# Designing a minibinder against the FMN reductase RutF

The target is FMN reductase (NADH) RutF from Acetobacteraceae, or possibly one domain of it: MQPDDIVVDEQTFVPAELFREAMSRLGAPVTVVATDGPAGRQGLTVSAITSVSDTPPTVLVCLNRSNRSHEAFRRNGVVGISILGRGHDDVAGVFASSRRTPEEKFASGVWRVGKTGAPLLDDAAVTLDCVIEDIRTSGTHDVLFCAVRDIVISDAVAAGLAWCGRTFHHLPFAPLAASLKVENTV

The starting design is a 66-residue minibinder: MERFKKDGYTLTVLGKVPNKKGNYVYLFDVINPKGEYLTDDIEDYDDYPADMSLEEILDDYLKHNQ

Co-folded model of the target and the binder:
């Protein structure tokens, strides 16, 4: 059999519906990604985020090119990433809306301006203040490679907000006294 | 799983729960006439009045996202 005779299955890709069902079972952090600049202020709830490298500190975020806020991230060149926790279910829902204006969205929560100019949720579990260093299109999405310029970690947020099985979950941190014993490190 | 089709678009309800205000929070996806998803898993998470039809939800989505 010649190499050119290899039958390529017309379904070389899995069906999109099956892929989305499988991915719904991958537990993911719930974040709000936000930008401000020449194209104005925009934000949306995202679960497609992961670290890329610690040297240099880089995360990626995947944004659907059909989302109305997509172009603002490209034009502004900065992204504030607010990692959500317990107490942020409402903020997550508001920023996941396809019908709310930026003004309506940012009325939920208290927002500060990062060093890049990007909006950051003041009481988030973690904020990452980023510049977008590269954008790669893959199918329906852009992958934003975000260089992290500043980090704030809250001691006040007791649980992370996760998205799994198409619903919110609160994943408690081990209590500080149980999981991270400052006395043990002294 | 509920579906509604109009003008080559398909809306699929993935989840529906009541909220504190007596509305329903919908998680849905929208597929365009080319078969491409316009929505990510978490990104169309909106509340709507309990009597709003799937057609009205699709019309509202397209109104705000064209």
């Amino acid at each position: 059999m010649q190499p050119d005779d290899i039958v390529v299955d017309e379904q070389t890709f899995v069906p999109a519906e099956l892929f989305r069902e499988a991915m719904s079972r991958l537990g993911a952090p719930v974040t709000v990604v936000a930008t401000d600049g020449p194209a104005g202020r925009q934000g949306l709830t995202v679960s497609a985020i992961t670290s890329v490298s610690d040297t240099p500190p880089t995360v990626l975020v995947c944004l659907n090119r059909s989302n109305r806020s997509h172009e603002a991230f490209r034009r502004n060149g900065v992204v504030g990433i607010s990692i959500l926790g317990r107490g942020h279910d409402d903020v997550a829902g508001v920023f996941a809306s396809s019908r709310r204006t930026p003004e309506e969205k940012f009325a939920s929560g208290v927002w500060r301006v990062g060093k890049t100019g990007a909006p950051l949720l003041d009481d988030a579990a973690v904020t990452l203040d980023c510049v977008i260093e590269d954008i790669r299109t893959s199918g329906t999405h852009d992958v934003l490679f975000c260089a992290v310029r500043d980090i704030v970690i809250s001691d006040a947020v007791a649980a992370g907000l996760a998205w799994c099985g198409r619903t919110f979950h609160h994943l408690p941190f081990a209590p500080l006294a149980a999981s991270l014993k400052v006395e043990n490190t002294v | 799983m509920e579906r509604f089709k109009k003008d080559g678009y398909t809306l699929t309800v993935l989840g529906k729960v009541p909220n504190k205000k007596g509305n329903y929070v919908y998680l849905f996806d929208v597929i365009n006439p080319k078969g491409e998803y316009l929505t990510d898993d978490i990104e169309d998470y909106d509340d709507y009045p309990a009597d709003m039809s799937l057609e009205e939800i699709l019309d509202d989505y397209l109104k705000h996202n064209q």

The target's site has a hydrophobic patch around V46, W163 and F168, a polar loop running from S97 to R100, and several arginines, including R20, R99 and R166. All structures and changes in binding described here are a computer model's predictions, and none has been measured.

Mutations are always in the binder. Each set is made on the working design, the best so far, beginning with the starting sequence.

## Y45->M/D46->Q/H64->W

Y45 rests against target G93, W163 and F168. D46 hydrogen-bonds to target S97 and S98 and pairs with R100, while H64 touches target R99. What happens with methionine, glutamine and tryptophan in their places?

Predicted binding is reduced. The complex cannot be modelled reliably, so the new contacts are unknown, but losing the charge of D46 may contribute.

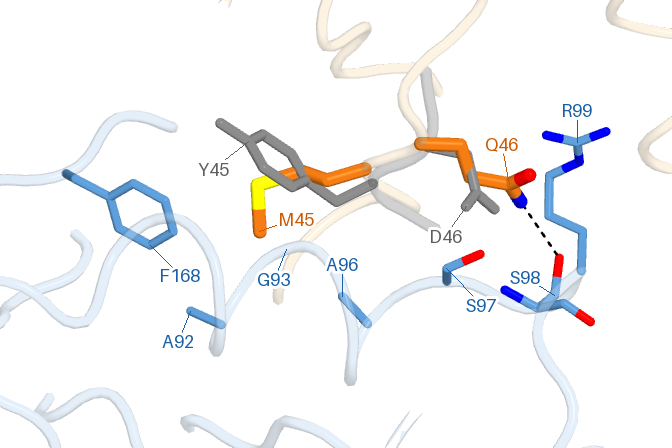
Y45->M/D46->Q near target S97, S98, R99 and F168, with old side chains in gray, new ones in orange and target residues in blue. Dashes in these pictures mark polar contacts in a single prediction; the discussion ignores those that don't recur across predictions.

## Y37->N/I42->V

In the binder's loop, Y37 lies on target A16 and R20, and I42 nestles among target V30, T45, V46, W163 and F168. How do smaller side chains fare?

The calculation disfavors them and yields no dependable structure. Both mutations remove nonpolar surface, which could loosen the packing.

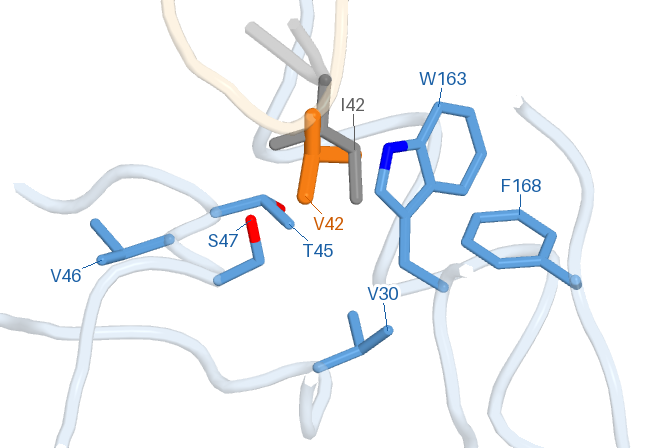
I42->V among target V30, T45, V46, W163 and F168.

## R3->N/Y37->Q/D40->W

R3, on the first strand, forms a salt bridge with target E17. Y37 touches target A16 and R20, and D40 hydrogen-bonds to target N64 and H141. What do two amides and a tryptophan do here?

This design is predicted to bind more weakly. Its placement is uncertain, though the missing charge pair and the bulk at position 40 are plausible costs.

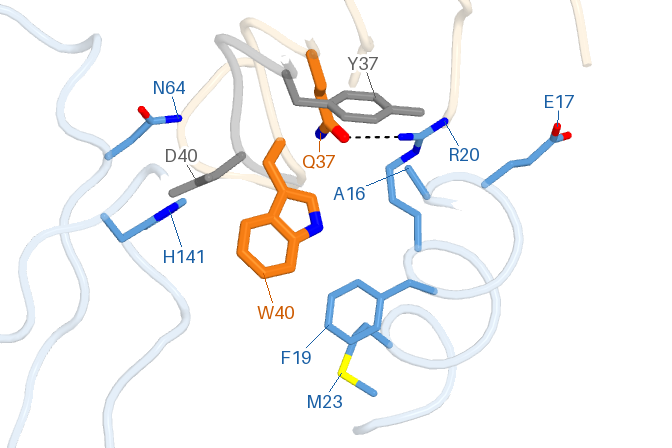
Y37->Q/D40->W beside target A16, R20, N64 and H141.

## Y45->L/D46->G/H64->Y

Y45 meets the target's aromatic patch, while D46 and the helix residue H64 meet its polar loop. How do leucine, glycine and tyrosine compare?

Predicted binding is reduced, with no trustworthy geometry to inspect. Glycine cannot make the side-chain bonds of D46 and may also loosen the fourth strand.

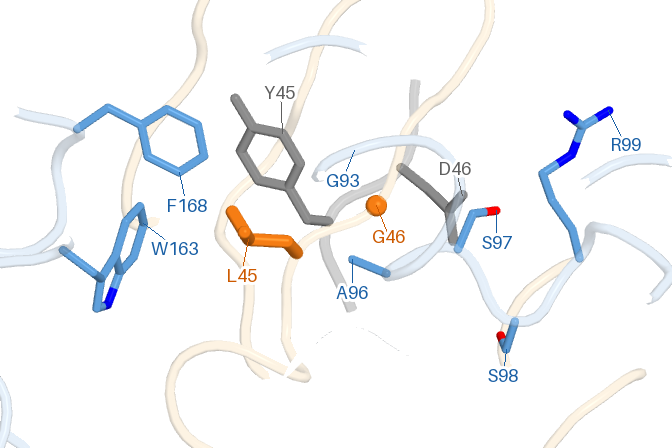
Y45->L/D46->G near target G93, S97, S98, W163 and F168.

## D41->P/I42->V

D41 hydrogen-bonds to target W163 and pairs with target R166, and I42 sits in the hydrophobic patch. What follows from proline and valine in this loop?

The pair is disfavored by the calculation, and its binding mode is unresolved. Proline removes a charge and restricts the backbone, while valine has less reach; either could matter.

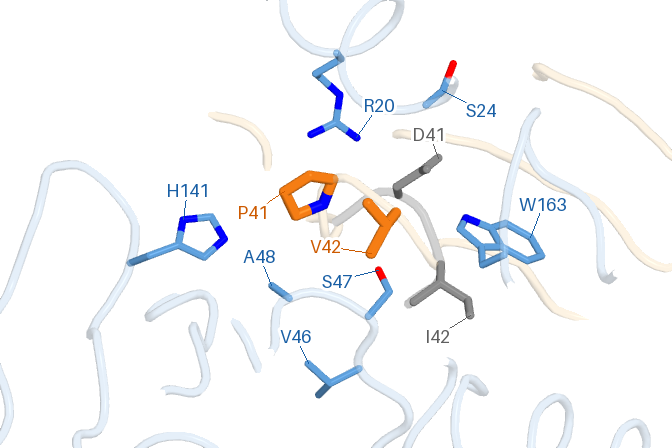
D41->P/I42->V laid onto the earlier design's pose, near target R20, V46, H141 and W163.

## Y45->R/D46->F/H64->F

Suppose arginine replaces Y45 against target W163 and F168, and phenylalanines replace D46 and H64 beside target R99. Which way does the prediction move?

It moves toward weaker binding. No clear arrangement emerges, but a charge facing nonpolar rings and the loss of an acid beside a basic loop both look like mismatches.

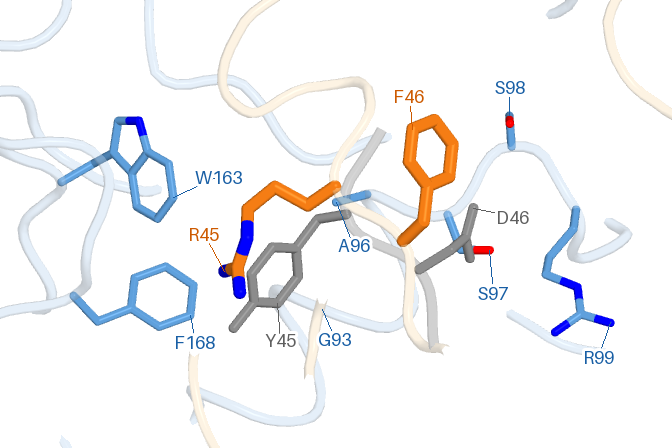
Y45->R/D46->F beside target S98, R99, W163 and F168.

## L14->V/E43->D/D46->K

L14 leans on target R166, E43 touches target L44, and D46 pairs with target R100. What if the first two shorten and the third reverses its charge?

Predicted binding is reduced. Repulsion between K46 and the target's arginines is a reasonable guess, although there is no reliable structure to check it against.

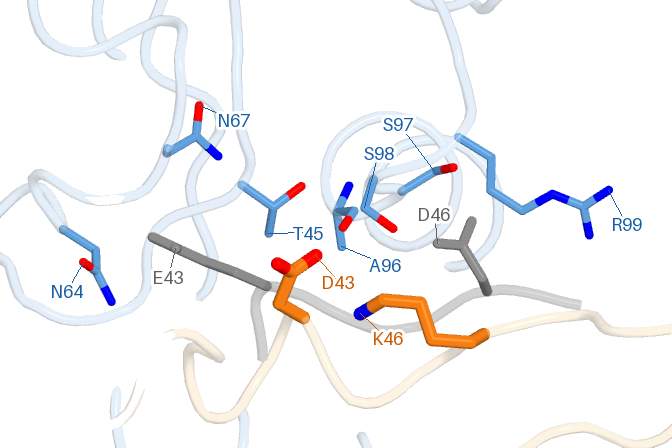
E43->D/D46->K near target T45, N67, S97, S98 and R99.

## L38->Y/Y48->Q

The backbone of L38 hydrogen-bonds to target S66, and Y48 lies against target R99. What comes of adding a ring in the loop and removing one from the fourth strand?

The calculation disfavors the exchange without settling where the binder sits. Glutamine may support target R99 less well than a flat ring does.

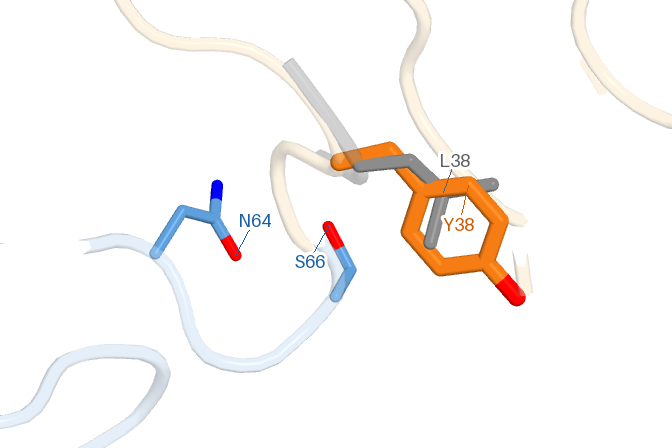
L38->Y beside target N64 and S66.

## D40->N/H64->Q/N65->D

D40 bonds to target N64 and H141. On the binder's helix, H64 touches target R99, and N65 bonds to the backbone of target S98. Does exchanging one polar group for another matter?

Here it does: weaker binding is predicted. The new contacts are uncertain, but aspartate at 65 lacks asparagine's hydrogen-bond donor, which is one possible cause.

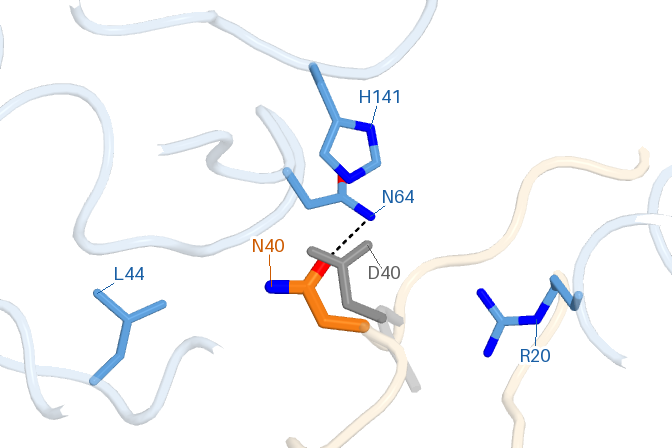
D40->N near target R20, L44, N64 and H141.

## Y37->S/L38->F/Y45->W

Y37 covers target A16 and R20, L38 bonds through its backbone to target S66, and Y45 meets target G93, W163 and F168. What if aromatic bulk shifts from the first position to the other two?

Predicted binding is greatly reduced, and no convincing complex forms in the model. Serine may give up packing while tryptophan crowds its neighbors.

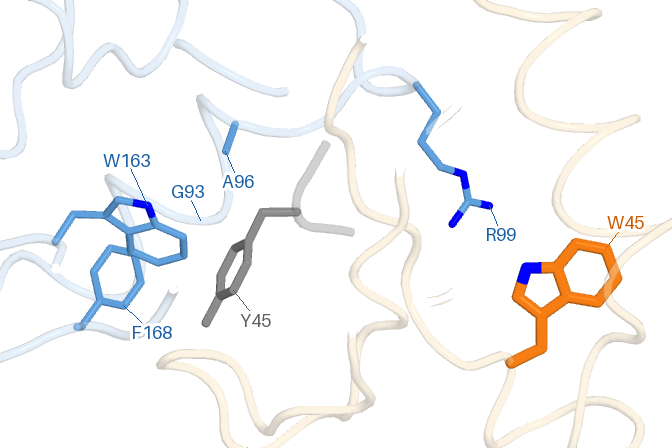
Y45->W laid onto the earlier design's pose, near target G93, A96, W163 and F168.

## D40->A/I42->V/D44->E

D40 bonds to target N64 and H141, I42 occupies the hydrophobic patch, and D44 bonds to target S98. How do two shorter side chains and one longer one fare?

They are strongly disfavored by the calculation, with the geometry left in doubt. Every design containing V42 has fallen behind, hinting that it is too small, but it never appears alone.

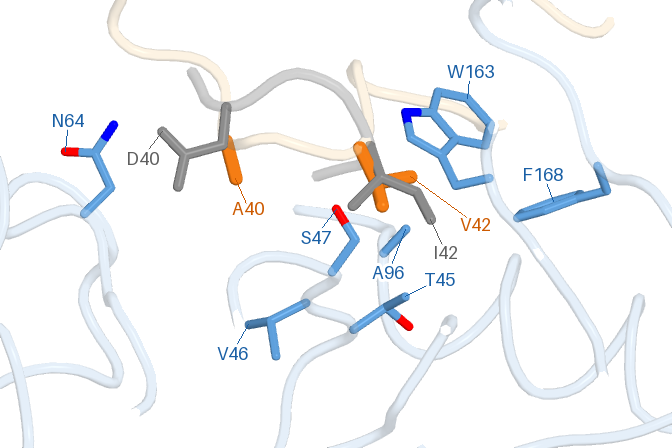
D40->A/I42->V near target T45, V46, N64, W163 and F168.

## G15->K/Y45->L

G15, on the second strand, has no lasting contact with the target, while Y45 touches target G93, W163 and F168. What do lysine and leucine bring?

Predicted binding is improved, and this becomes the working design. K15 hydrogen-bonds to the backbone of target R166, and L45 rests on target D90 and G93, although D46 loses a bond to target S98. The new lysine contact may help, but L45 has now appeared in both a favored and a disfavored design, and neither mutation is isolated.

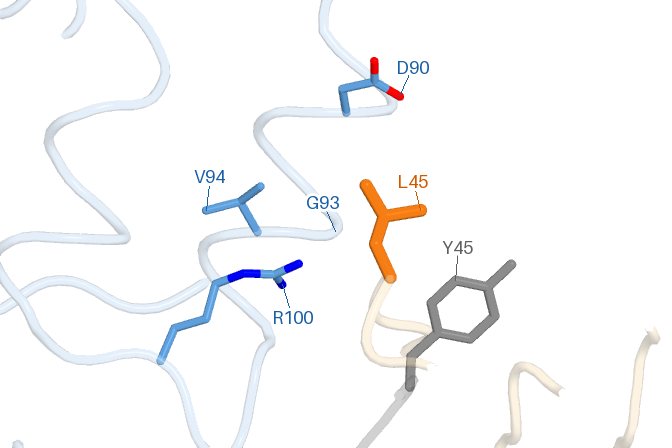
Y45->L near target D90, G93 and V94, with the old binder laid onto the new pose.

## T12->I/L14->F/D44->S

In the working design, T12 has no stable partner, L14 touches target R166, and D44 now lies against target A96 and S97. What about a more hydrophobic second strand and a serine at 44?

This design is predicted to bind more tightly, so all three mutations carry forward. F14 lies on target R166, S44 makes a backbone-to-backbone hydrogen bond with target A96, and I12 has no steady contact. L45 gains contact with target A96, and D46 regains its bond to target S98 but loses the salt bridge with R100. A closer fit along the fourth strand may underlie the gain.

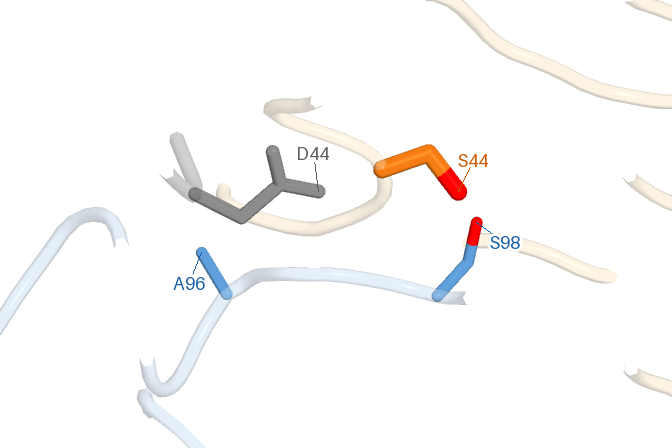
D44->S beside target A96 and S98, with the old binder laid onto the new pose.

## I42->L/Y61->F

I42 contacts target V30, T45, V46, W163 and F168, and Y61, on the helix, touches target S98. What is the effect of moving a branch and removing a hydroxyl?

Predicted binding is essentially unchanged, and the working design stays. L42 trades target V46 for A96, while F61 still touches target S98. Similar side chains seem to do similar work.

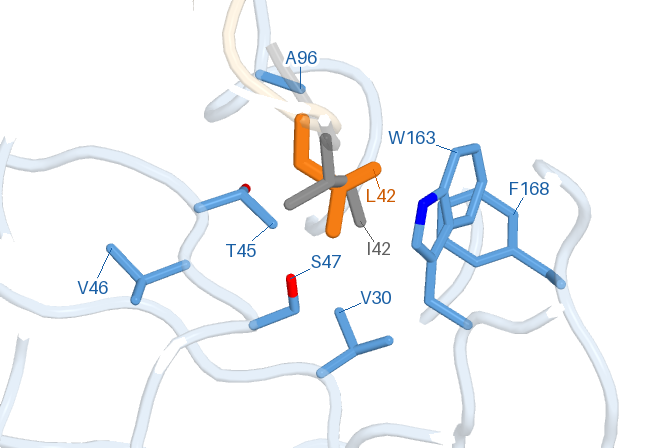
I42->L among target V30, T45, V46, A96, W163 and F168.

## I42->L/E43->G/D47->V

I42 sits in the hydrophobic patch, and E43 now hydrogen-bonds to target N67. D47 forms salt bridges with target R99 and R100, and its backbone bonds to R99. What if leucine comes with the removal of both acids?

The calculation favors the combination, which becomes the working design. L42 meets target T45, V46, S47 and W163, G43 only grazes target R20 and A96, and V47 keeps the backbone bond. D29 and D40 gain contacts with target R20 and T39 with target N64, while D40 releases target N64 and H141.

Since L42 brought no evident gain alongside F61, the other mutations probably matter. Glycine may let the loop resettle, and valine suits a strand.

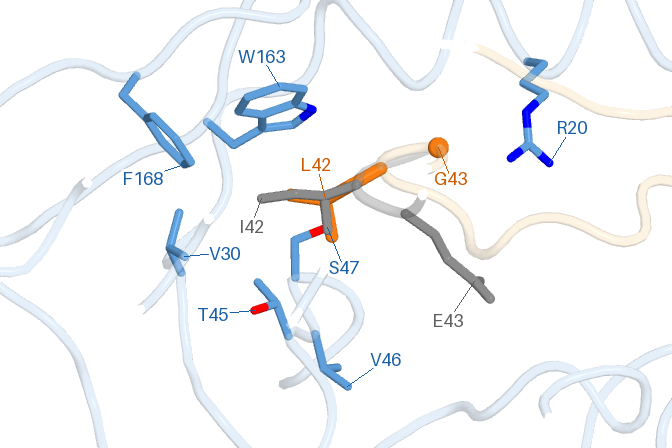
I42->L/E43->G near target R20, T45, V46, S47 and W163.

## I12->D/F14->Q/Y48->Q

I12 brushes target E17, while F14 and Y48 lie on target R166 and R99, respectively. How do polar replacements compare?

Predicted binding is reduced, so they are not kept. D12 puts a negative charge near target E17. Q14 touches and hydrogen-bonds to target R166, but Q48 scarcely reaches target R99, and L45 leaves target A96 and F168. Repulsion and lost packing probably outweigh the new bond.

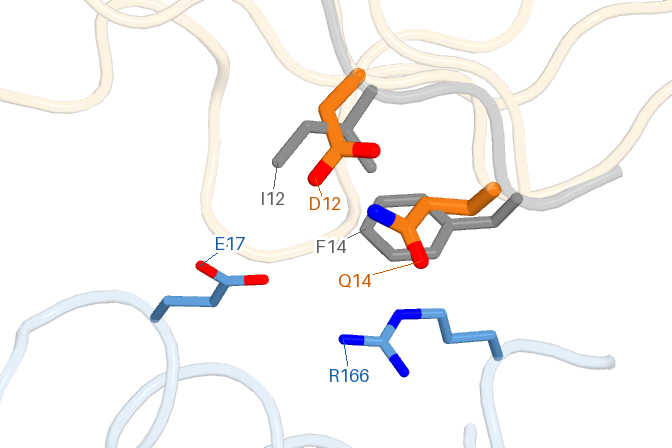
I12->D/F14->Q beside target E17 and R166.

## D40->N/L42->A/Y61->K

D40 now bonds to target N67 and, through its backbone, to target R20. L42 covers the hydrophobic patch, and Y61 touches target S98. What do asparagine, alanine and lysine change?

The design is predicted to bind far more weakly and is set aside. N40 keeps the bond to target R20 and reaches the backbone of target N64, and K61 still touches target S98. However, A42 retains only target W163, and S44 loses its bonds to target S98. An underfilled patch is a likely contributor.

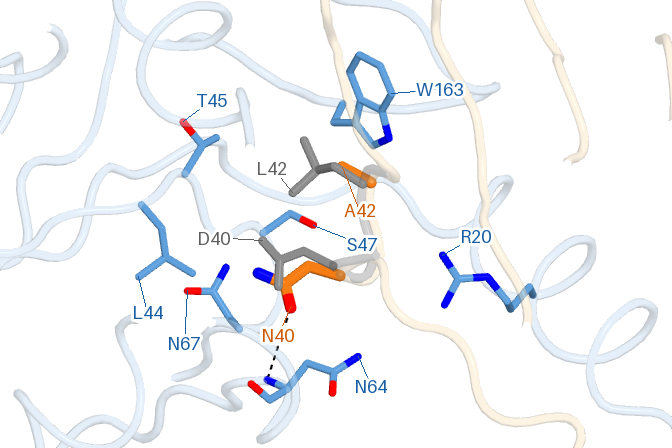
D40->N/L42->A near target R20, T45, N64, N67 and W163.

## L27->P/D41->K

L27, on the third strand, rests against target W163 and R166, and D41 now hydrogen-bonds to target H141. What happens with a proline and a reversed charge?

The calculation strongly disfavors the pair, and the working design stands. With no reliable complex to examine, the reasons are conjecture: proline may disrupt the strand, and lysine may be repelled by the target's arginines.

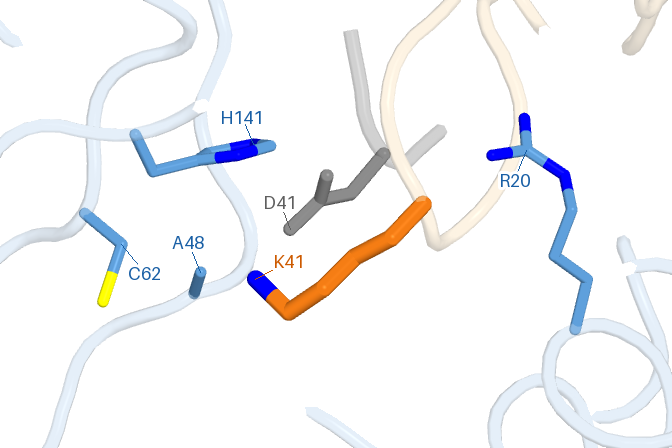
D41->K near target R20, A48, C62 and H141.

## The resulting design and what the target wants

The best design overall carries T12->I/L14->F/G15->K/I42->L/E43->G/D44->S/Y45->L/D47->V and is predicted to bind far more tightly than the start, with a confidently modelled interface.

Its sequence is: MERFKKDGYTLIVFKKVPNKKGNYVYLFDVINPKGEYLTDDLGSLDVYPADMSLEEILDDYLKHNQ

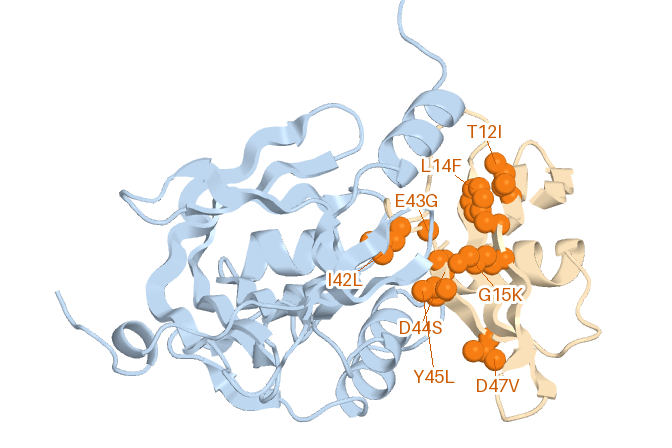
The whole final complex, with the target in pale blue, the binder in pale orange and side chains that differ from the start as orange spheres.

Because the mutations come in groups, lessons about single positions remain inferences. The predictions favor medium-sized aliphatic side chains on the target's hydrophobic patch: leucine or isoleucine at binder position 42, L27 against target W163, and L45 against target A96 and F168. They also favor designs with rings against the target's arginines, with binder F14 on R166, Y37 on R20 and Y48 on R99, and with binder K15 bonding to target R166 and T167.

Along target A96 to R99, the favored design relies on hydrogen bonds from binder S44, D46 and N65 and from the backbone at 45 and 47. It retains the acids D40, D41, D46 and D60, yet carries glycine at 43 and valine at 47, so a basic site does not need every possible salt bridge.

The predictions argue against combinations that shrink binder positions 37 or 42, replace D40, D41 or D46, strip the ring from 48, place an acid at 12 beside target E17, or put proline in the third strand.